Biochemist: The target is an EthD domain-containing protein, and its partner is a 91-residue minibinder.

Target sequence: MTESQPKREALLALTNPVEGKDAEFKEWYWGTHIPEILALPGFVAARRYRAADSAPDGPHRYTTIYEVEGSATEALDRLFTAGLGMSDTLDLTTLVMIPLVAEG

Starting binder: SLEDAFRELAEEVAEEFGPGTYDLVRIPMKAVARKNREEVEKKAGAFKEEMREELKDVARAARRAPSPYRHLVIIKETVRGAKRVVRRLLQ

Here is the predicted structure of the unmutated complex.
Amino acid sequence: MTESQPKREALLALTNPVEGKDAEFKEWYWGTHIPEILALPGFVAARRYRAADSAPDGPHRYTTIYEVEGSATEALDRLFTAGLGMSDTLDLTTLVMIPLVAEG
Amino acid sequence: SLEDAFRELAEEVAEEFGPGTYDLVRIPMKAVARKNREEVEKKAGAFKEEMREELKDVARAARRAPSPYRHLVIIKETVRGAKRVVRRLLQ
């Protein structure tokens, strides 16, 4: 009831598939890449989102919010230094990644 | 070939910044060239030499970047450099 829980930080990933490669991107991203990331230290969960049809199109079709234990900034560093392979189906030219801290 | 240029340039960057940067250089160059692939392929040698010069600026930016963001800086600056090279080659 008054149990303190560690505040979770998050890593926001805004992604687009390369034009014409939506299916291949999703197969790799959800089937391979996200599971590899979740195996890294500090990554607790991934919540996957697609831009809603009911909203104006934004610059990114797919968003993943990784729940992170500990520092999201350090998790970002671990993600890239782990040497995970990338797929040519991910449009790296529009990739945005942002570590997030709890505001409330 | 253009594929050889992508591979060789990415290997040069990975020698300094580690194997995890290979795809982060190779893939953005390939993506930027994709719209004009056939024309850039005809000039693959020029692409390689001009891009090598751009990658010196990428490396400089990466060395100054805070460690957690270094890889994102490499991606962003490689994209920018590749766009400049392609634009020049297609003039």

Where do they meet?

Structural biologist: On a target helix, the loop after it and a nearby strand. Binder helix 2 follows the loop, past target M86, D88 and L92, while binder helix 4 covers target T73, L76, F80, M97 and P99. Every structure and change in binding here is computed, not measured.

Biochemist: Take the binder mutant R34A+K83R. R34, in helix 2, grazes target V18 and E19; K83, in helix 4, has no stable partner.

Structural biologist: It is predicted to bind better and becomes the running best. A34 makes no lasting contact, and R83 just reaches target T93. Such faint contacts don't explain the gain.

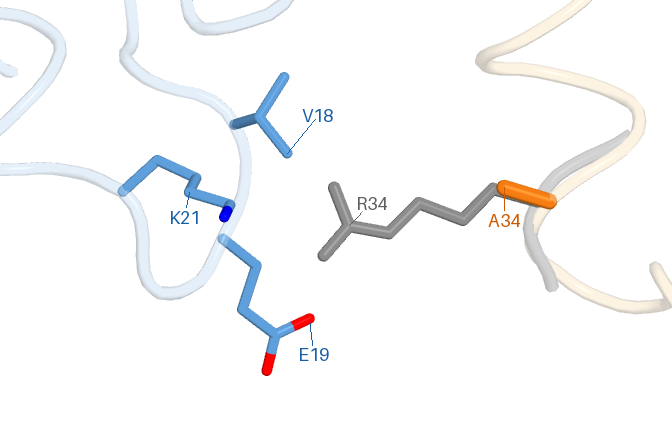
R34A near target V18, E19 and K21, with the old side chain gray, the new one orange and target residues blue. Throughout, dashed lines are the polar contacts of just the one model drawn; only those that persist from model to model count as bonds in the text.

Biochemist: What about D23N+H71N? D23 lies against target M86 and hydrogen-bonds to its backbone; H71 rests on target F80.

Structural biologist: Predicted affinity decreases sharply. N23 loses that bond. N71 keeps contact with target F80 and bonds to its backbone, but binder L24 loses F80. Looser packing on both sides may be responsible.

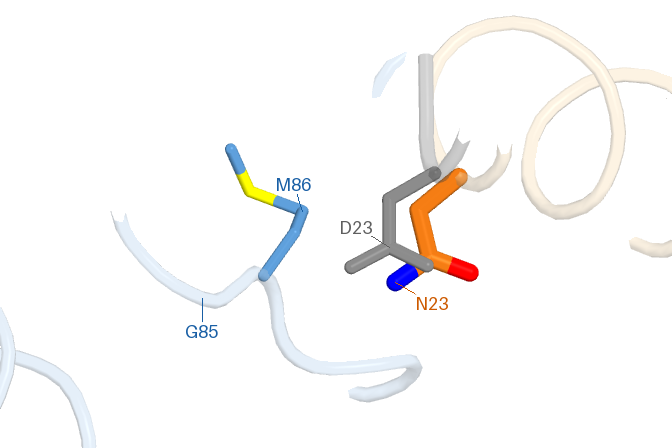
D23N beside target G85 and M86.

Biochemist: And G20S+H71Y? G20, in helix 2, only brushes target F80 and G83, and H71 sits on F80.

Structural biologist: It is predicted to be tolerated, with no gain, so the running best stands. S20 bonds to the target F80 backbone, and Y71 covers target F80 and T81. Binder P68 gains target L76, but Y69 and L72 lose it, and L72 also loses target M97. These shifts may cancel.

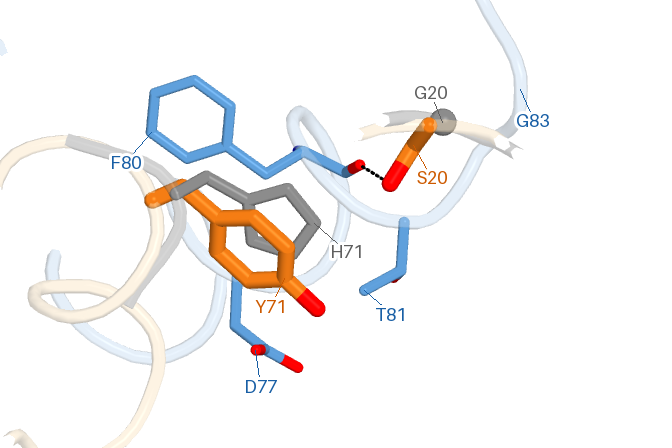
H71Y and G20S with target D77, F80, T81 and G83.

Biochemist: How does G20E+P28S fare? G20 skims target F80 and G83, while P28, within helix 2, leans on target L92.

Structural biologist: The modelled interface improves, and both replacements join the running best. Neither new side chain makes firm contact. Binder I27 gains target S87, while binder R26 loses its salt bridge to target D88. Glycine and proline both disfavor helices, so a steadier helix 2 is a plausible reason.

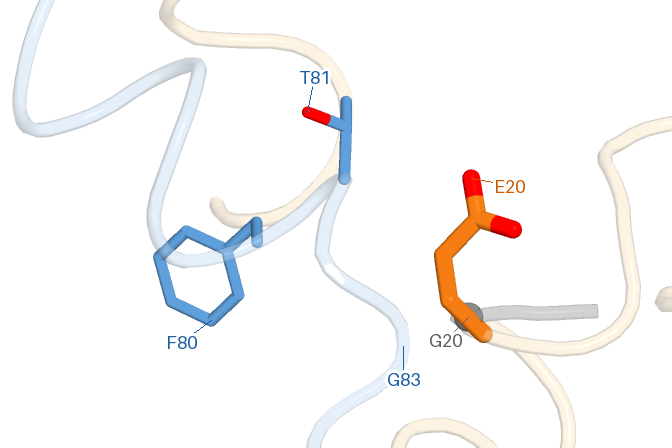
G20E near target F80, T81 and G83.

Biochemist: What of E20R+I75T? E20 lightly touches target F80, T81 and G83; I75, in helix 4, nestles against target F80 and L92.

Structural biologist: It is predicted to be severely damaging. No reliable bound arrangement emerges, so there are no contacts to interpret. Threonine may be too small and polar for that hydrophobic spot, but the charge reversal could also matter.

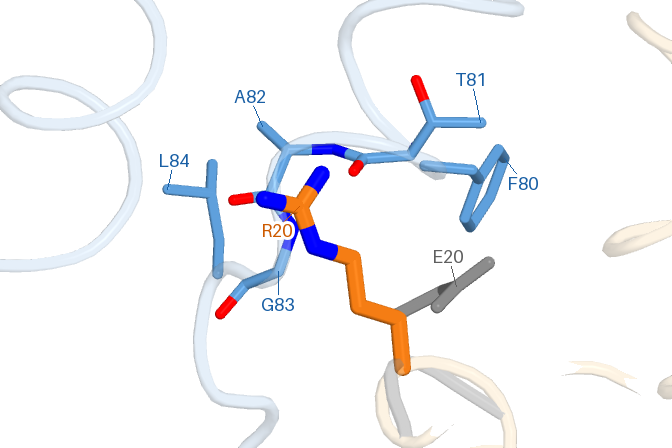
E20R, laid onto the earlier design's pose, near target F80, T81, A82, G83 and L84.

Biochemist: Consider D23A+Y69V. D23 bonds to target M86, and Y69, in helix 4, spans target T73, L76 and P99.

Structural biologist: Predicted affinity is essentially unchanged. A23 merely grazes target M86, and V69 has no consistent partner. Both original side chains seem dispensable here, despite their contacts.

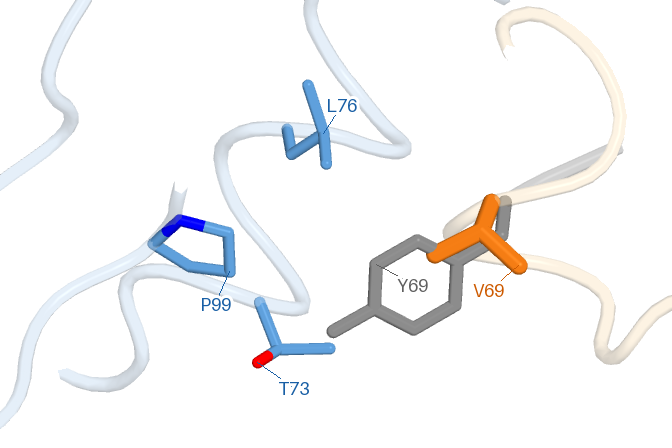
Y69V opposite target T73, L76 and P99.

Biochemist: And H71L+L72Q? H71 contacts target F80, while L72 fits among target L76, F80 and M97.

Structural biologist: This mutant is predicted to bind far worse. L71 reaches target F80 and T81, but Q72 keeps only F80. Binder L24, P68 and Y69 also lose contacts. A polar amide probably suits this oily patch poorly, though L71 may share the blame.

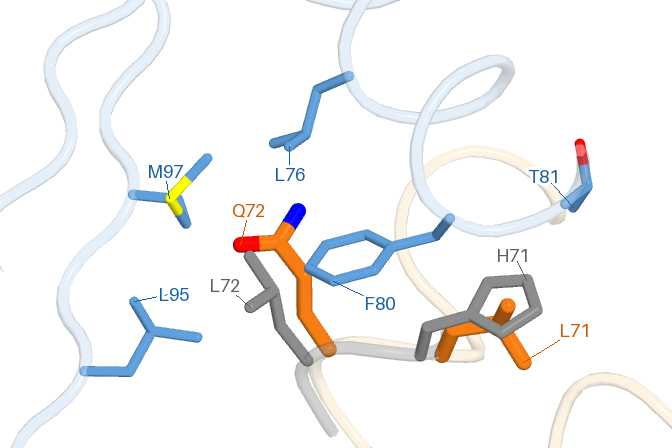
L72Q and H71L among target L76, F80, T81, L95 and M97.

Biochemist: What happens with P68I+I75L? P68, early in helix 4, touches target T73, and I75 meets target F80 and L92.

Structural biologist: The modelled interface deteriorates greatly. I68 adds target D77, but L75 loses target F80, and binder Y69 comes off target L76 and P99. Leucine branches farther from the backbone than isoleucine, so it may fill this space less well.

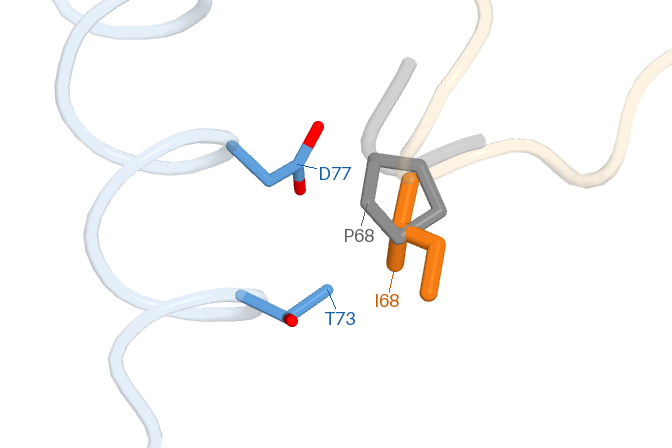
P68I beside target T73 and D77.

Biochemist: How about E20R+D23L? E20 skims the end of the target helix, and D23 bonds to the target M86 backbone.

Structural biologist: Predicted affinity falls steeply. R20 lies against target T81, L23 hardly reaches target M86, and binder I27 loses target S87. The missing bond is an unlikely sole cause, since alanine lacks it too. Leucine's bulk or the loss of two acidic groups may matter more.

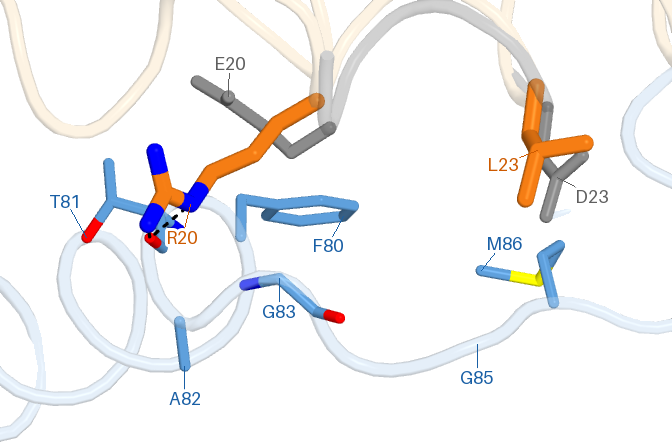
E20R and D23L along target F80, T81, A82, G83, G85 and M86.

Biochemist: And H71F+I75L? Both original residues touch target F80, with I75 also on target L92.

Structural biologist: The pair is predicted to be very damaging. F71 covers target F80 and T81, and binder S28 gains target L92, but L75 again misses F80, as does binder L24. Both I75L mutants lose that contact, which suggests shape matters at 75, though neither isolates it.

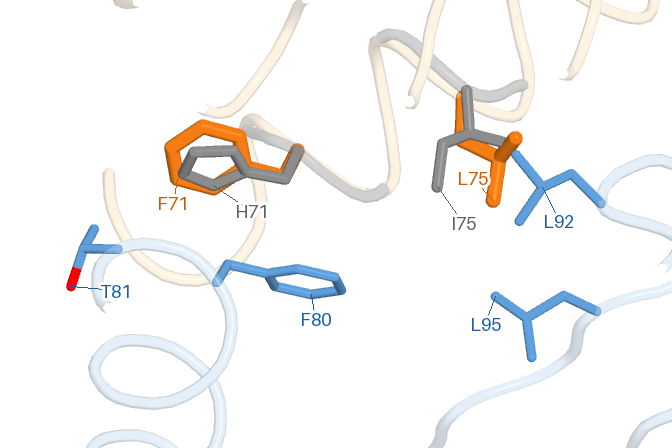
I75L and H71F with target F80, T81, L92 and L95.

Biochemist: Take E20S+L72Q. E20 has only glancing contacts around target T81; L72 touches target L76, F80 and M97.

Structural biologist: It is predicted to bind worse. S20 settles against target T81, but Q72 again retains only target F80, and binder Y69 loses target L76 and P99. Since serine at 20 is tolerated in another mutant, glutamine is the likelier cause.

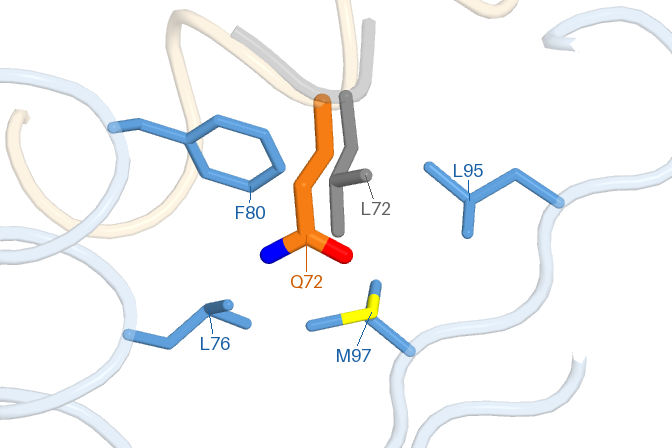
L72Q facing target L76, F80, L95 and M97.

Biochemist: What about D23T+K30R? D23 bonds to target M86, and K30, in helix 2, forms a salt bridge with target D88.

Structural biologist: Predicted affinity decreases. R30 preserves the bridge, while T23 touches target M86 without the bond, and binder I27 loses target S87. Threonine's branch next to the backbone may strain the helix, but the contacts don't settle the cause.

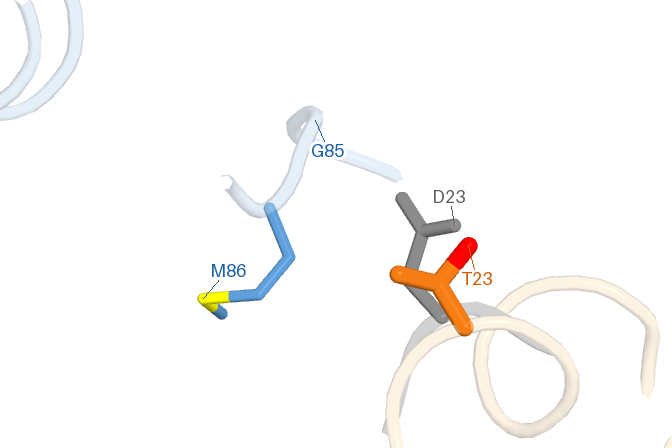
D23T next to target G85 and M86.

Biochemist: And S28R+H71F? S28 is just within reach of target L92 and T93, while H71 lies on target F80.

Structural biologist: It is predicted to bind much worse, and no trustworthy complex results. Arginine may crowd the target loop. Phenylalanine also lacks the polar groups of histidine and tyrosine, although polarity alone cannot suffice at 71, given the asparagine mutant.

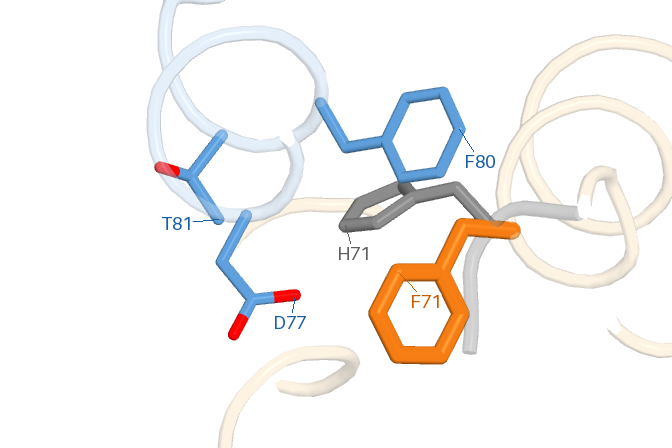
H71F near target D77, F80 and T81.

Biochemist: How does A31Q+A34R do? A31, in helix 2, brushes target D91 and T93, and A34 has no regular partner.

Structural biologist: It is predicted to be advantageous and becomes the running best. Q31 lies against target V18 and D91 and hydrogen-bonds to the backbone of target D88, L90 and L92. The restored R34 contacts target V18 and forms a salt bridge with target E19. Binder D23 lets go of target M86, and binder I27 of target S87. The new polar network probably outweighs those losses, though the credit cannot be divided.

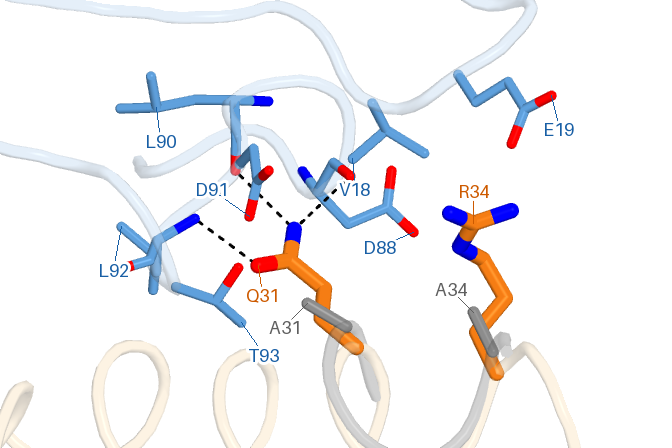
A31Q and A34R with target V18, E19, D88, L90, D91, L92 and T93.

Biochemist: Then Q31N+Y69F? Q31 holds the target loop's backbone, and Y69 covers target T73, L76 and P99.

Structural biologist: Predicted affinity holds level. F69 keeps those contacts, so the hydroxyl seems unnecessary. The shorter N31 bonds only to target L92, while binder D23 regains target M86, perhaps compensating.

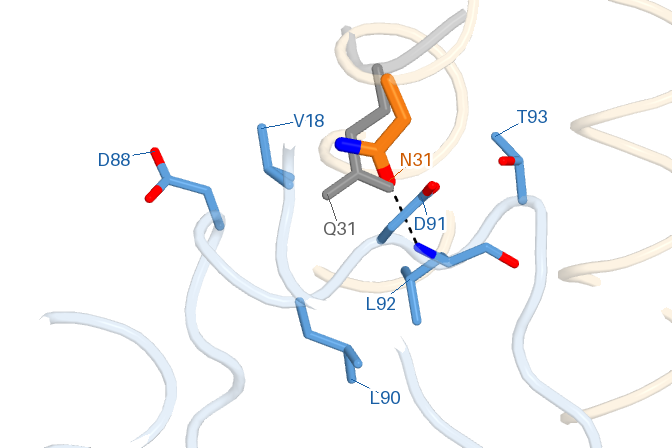
Q31N amid target V18, D88, L90, D91, L92 and T93.

Biochemist: What of E20L+P68G? E20 now rests on target T81, and P68 on target T73.

Structural biologist: The modelled interface deteriorates. L20 shifts to target F80, and binder L24 gains target M86, but G68 scarcely touches the target. Binder K30 loses its bridge to target D88, and binder R34 loses target V18. Glycine may loosen helix 4, or leucine may shift helix 2.

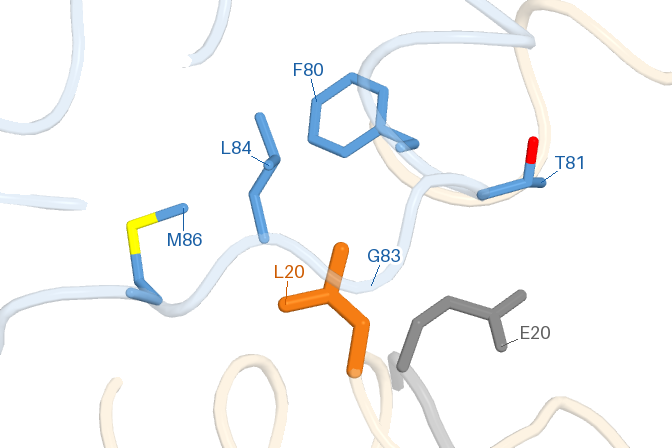
L20 from the E20L replacement, near target F80, T81, G83, L84 and M86.

Biochemist: And S67H+P68H? S67, in helix 4, grazes target D77, while P68 touches target T73.

Structural biologist: Both together are predicted to be tolerated, without benefit. H67 remains peripheral, and H68 contacts target T73 and D77. This edge apparently has room for larger side chains.

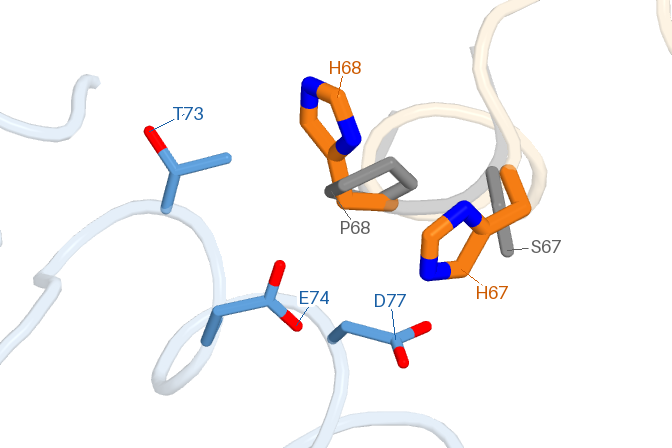
P68H and S67H by target T73, E74 and D77.

Biochemist: How about S67T+L72I? S67 is marginally in touch with target D77; L72 meets target L76, F80 and M97.

Structural biologist: It is predicted to bind about as well as the running best. T67 stays marginal, and I72 keeps target F80 and M97 but loses L76. Unlike glutamine, isoleucine preserves the hydrophobic character, which probably suffices.

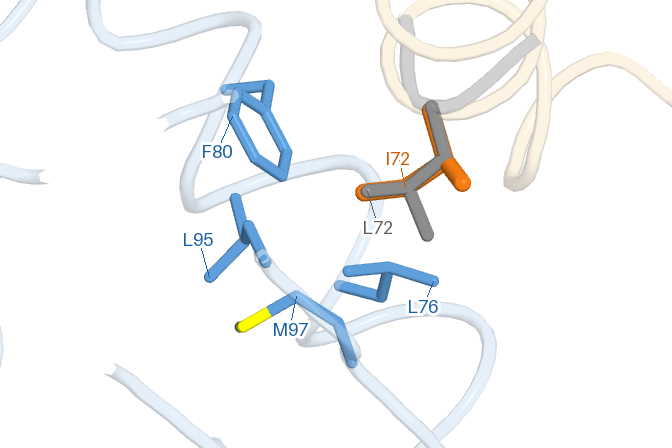
L72I among target L76, F80, L95 and M97.

Biochemist: And Q31N+H71Y? Q31 bonds to the backbone of target D88, L90 and L92, and H71 sits on target F80.

Structural biologist: The modelled interface is no better or worse. N31 again bonds only to target L92, and Y71 adds target T81. Binder D23 regains target M86, and binder S67 bonds to target D77. Target L76 trades binder Y69 and L72 for P68. Gains and losses seem to balance.

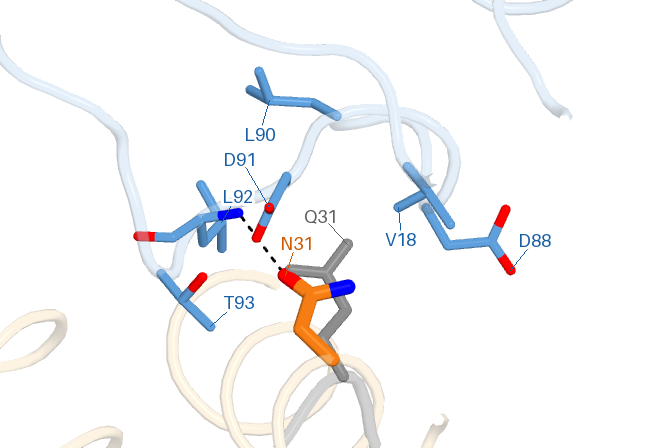
Q31N beside target V18, D88, L90, D91, L92 and T93.

Biochemist: Which design comes out best overall?

Structural biologist: The one carrying G20E+P28S+A31Q+K83R, with R34 back in place. It is predicted to bind far better than the start, and its modelled interface is a confident one.

Final binder: SLEDAFRELAEEVAEEFGPETYDLVRISMKQVARKNREEVEKKAGAFKEEMREELKDVARAARRAPSPYRHLVIIKETVRGARRVVRRLLQ

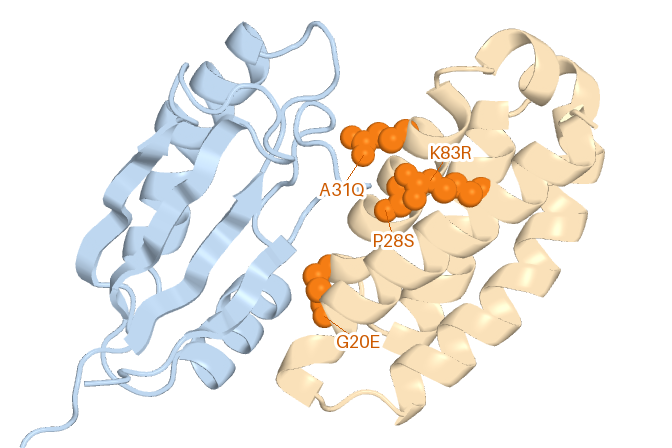
The final complex, with the target pale blue, the binder pale orange and side chains that differ from the start as orange spheres.

Biochemist: So what does this target want from a binder?

Structural biologist: The predictions favor a closely fitted hydrophobic center with a polar grip beside it. Around target F80, they favor binder L24, isoleucine at 75, leucine or isoleucine at 72, and histidine or tyrosine at 71. Binder I27 lies along target M86, D88 and L92, and V79 against target T93, though these two and L24 are never varied.

For the target loops, they favor an amide at binder position 31 to bond with the backbone, and positive side chains at 30 and 34 facing target D88 and E19. Glutamate at 20 with serine at 28 is preferred over glycine with proline. Positions 67 and 69 look forgiving.

Because replacements come in pairs, the warnings are inferences. The predictions argue most consistently against changing I75, glutamine at 72, phenylalanine at 71 and arginine at 20, and more tentatively against asparagine, leucine or threonine at 23.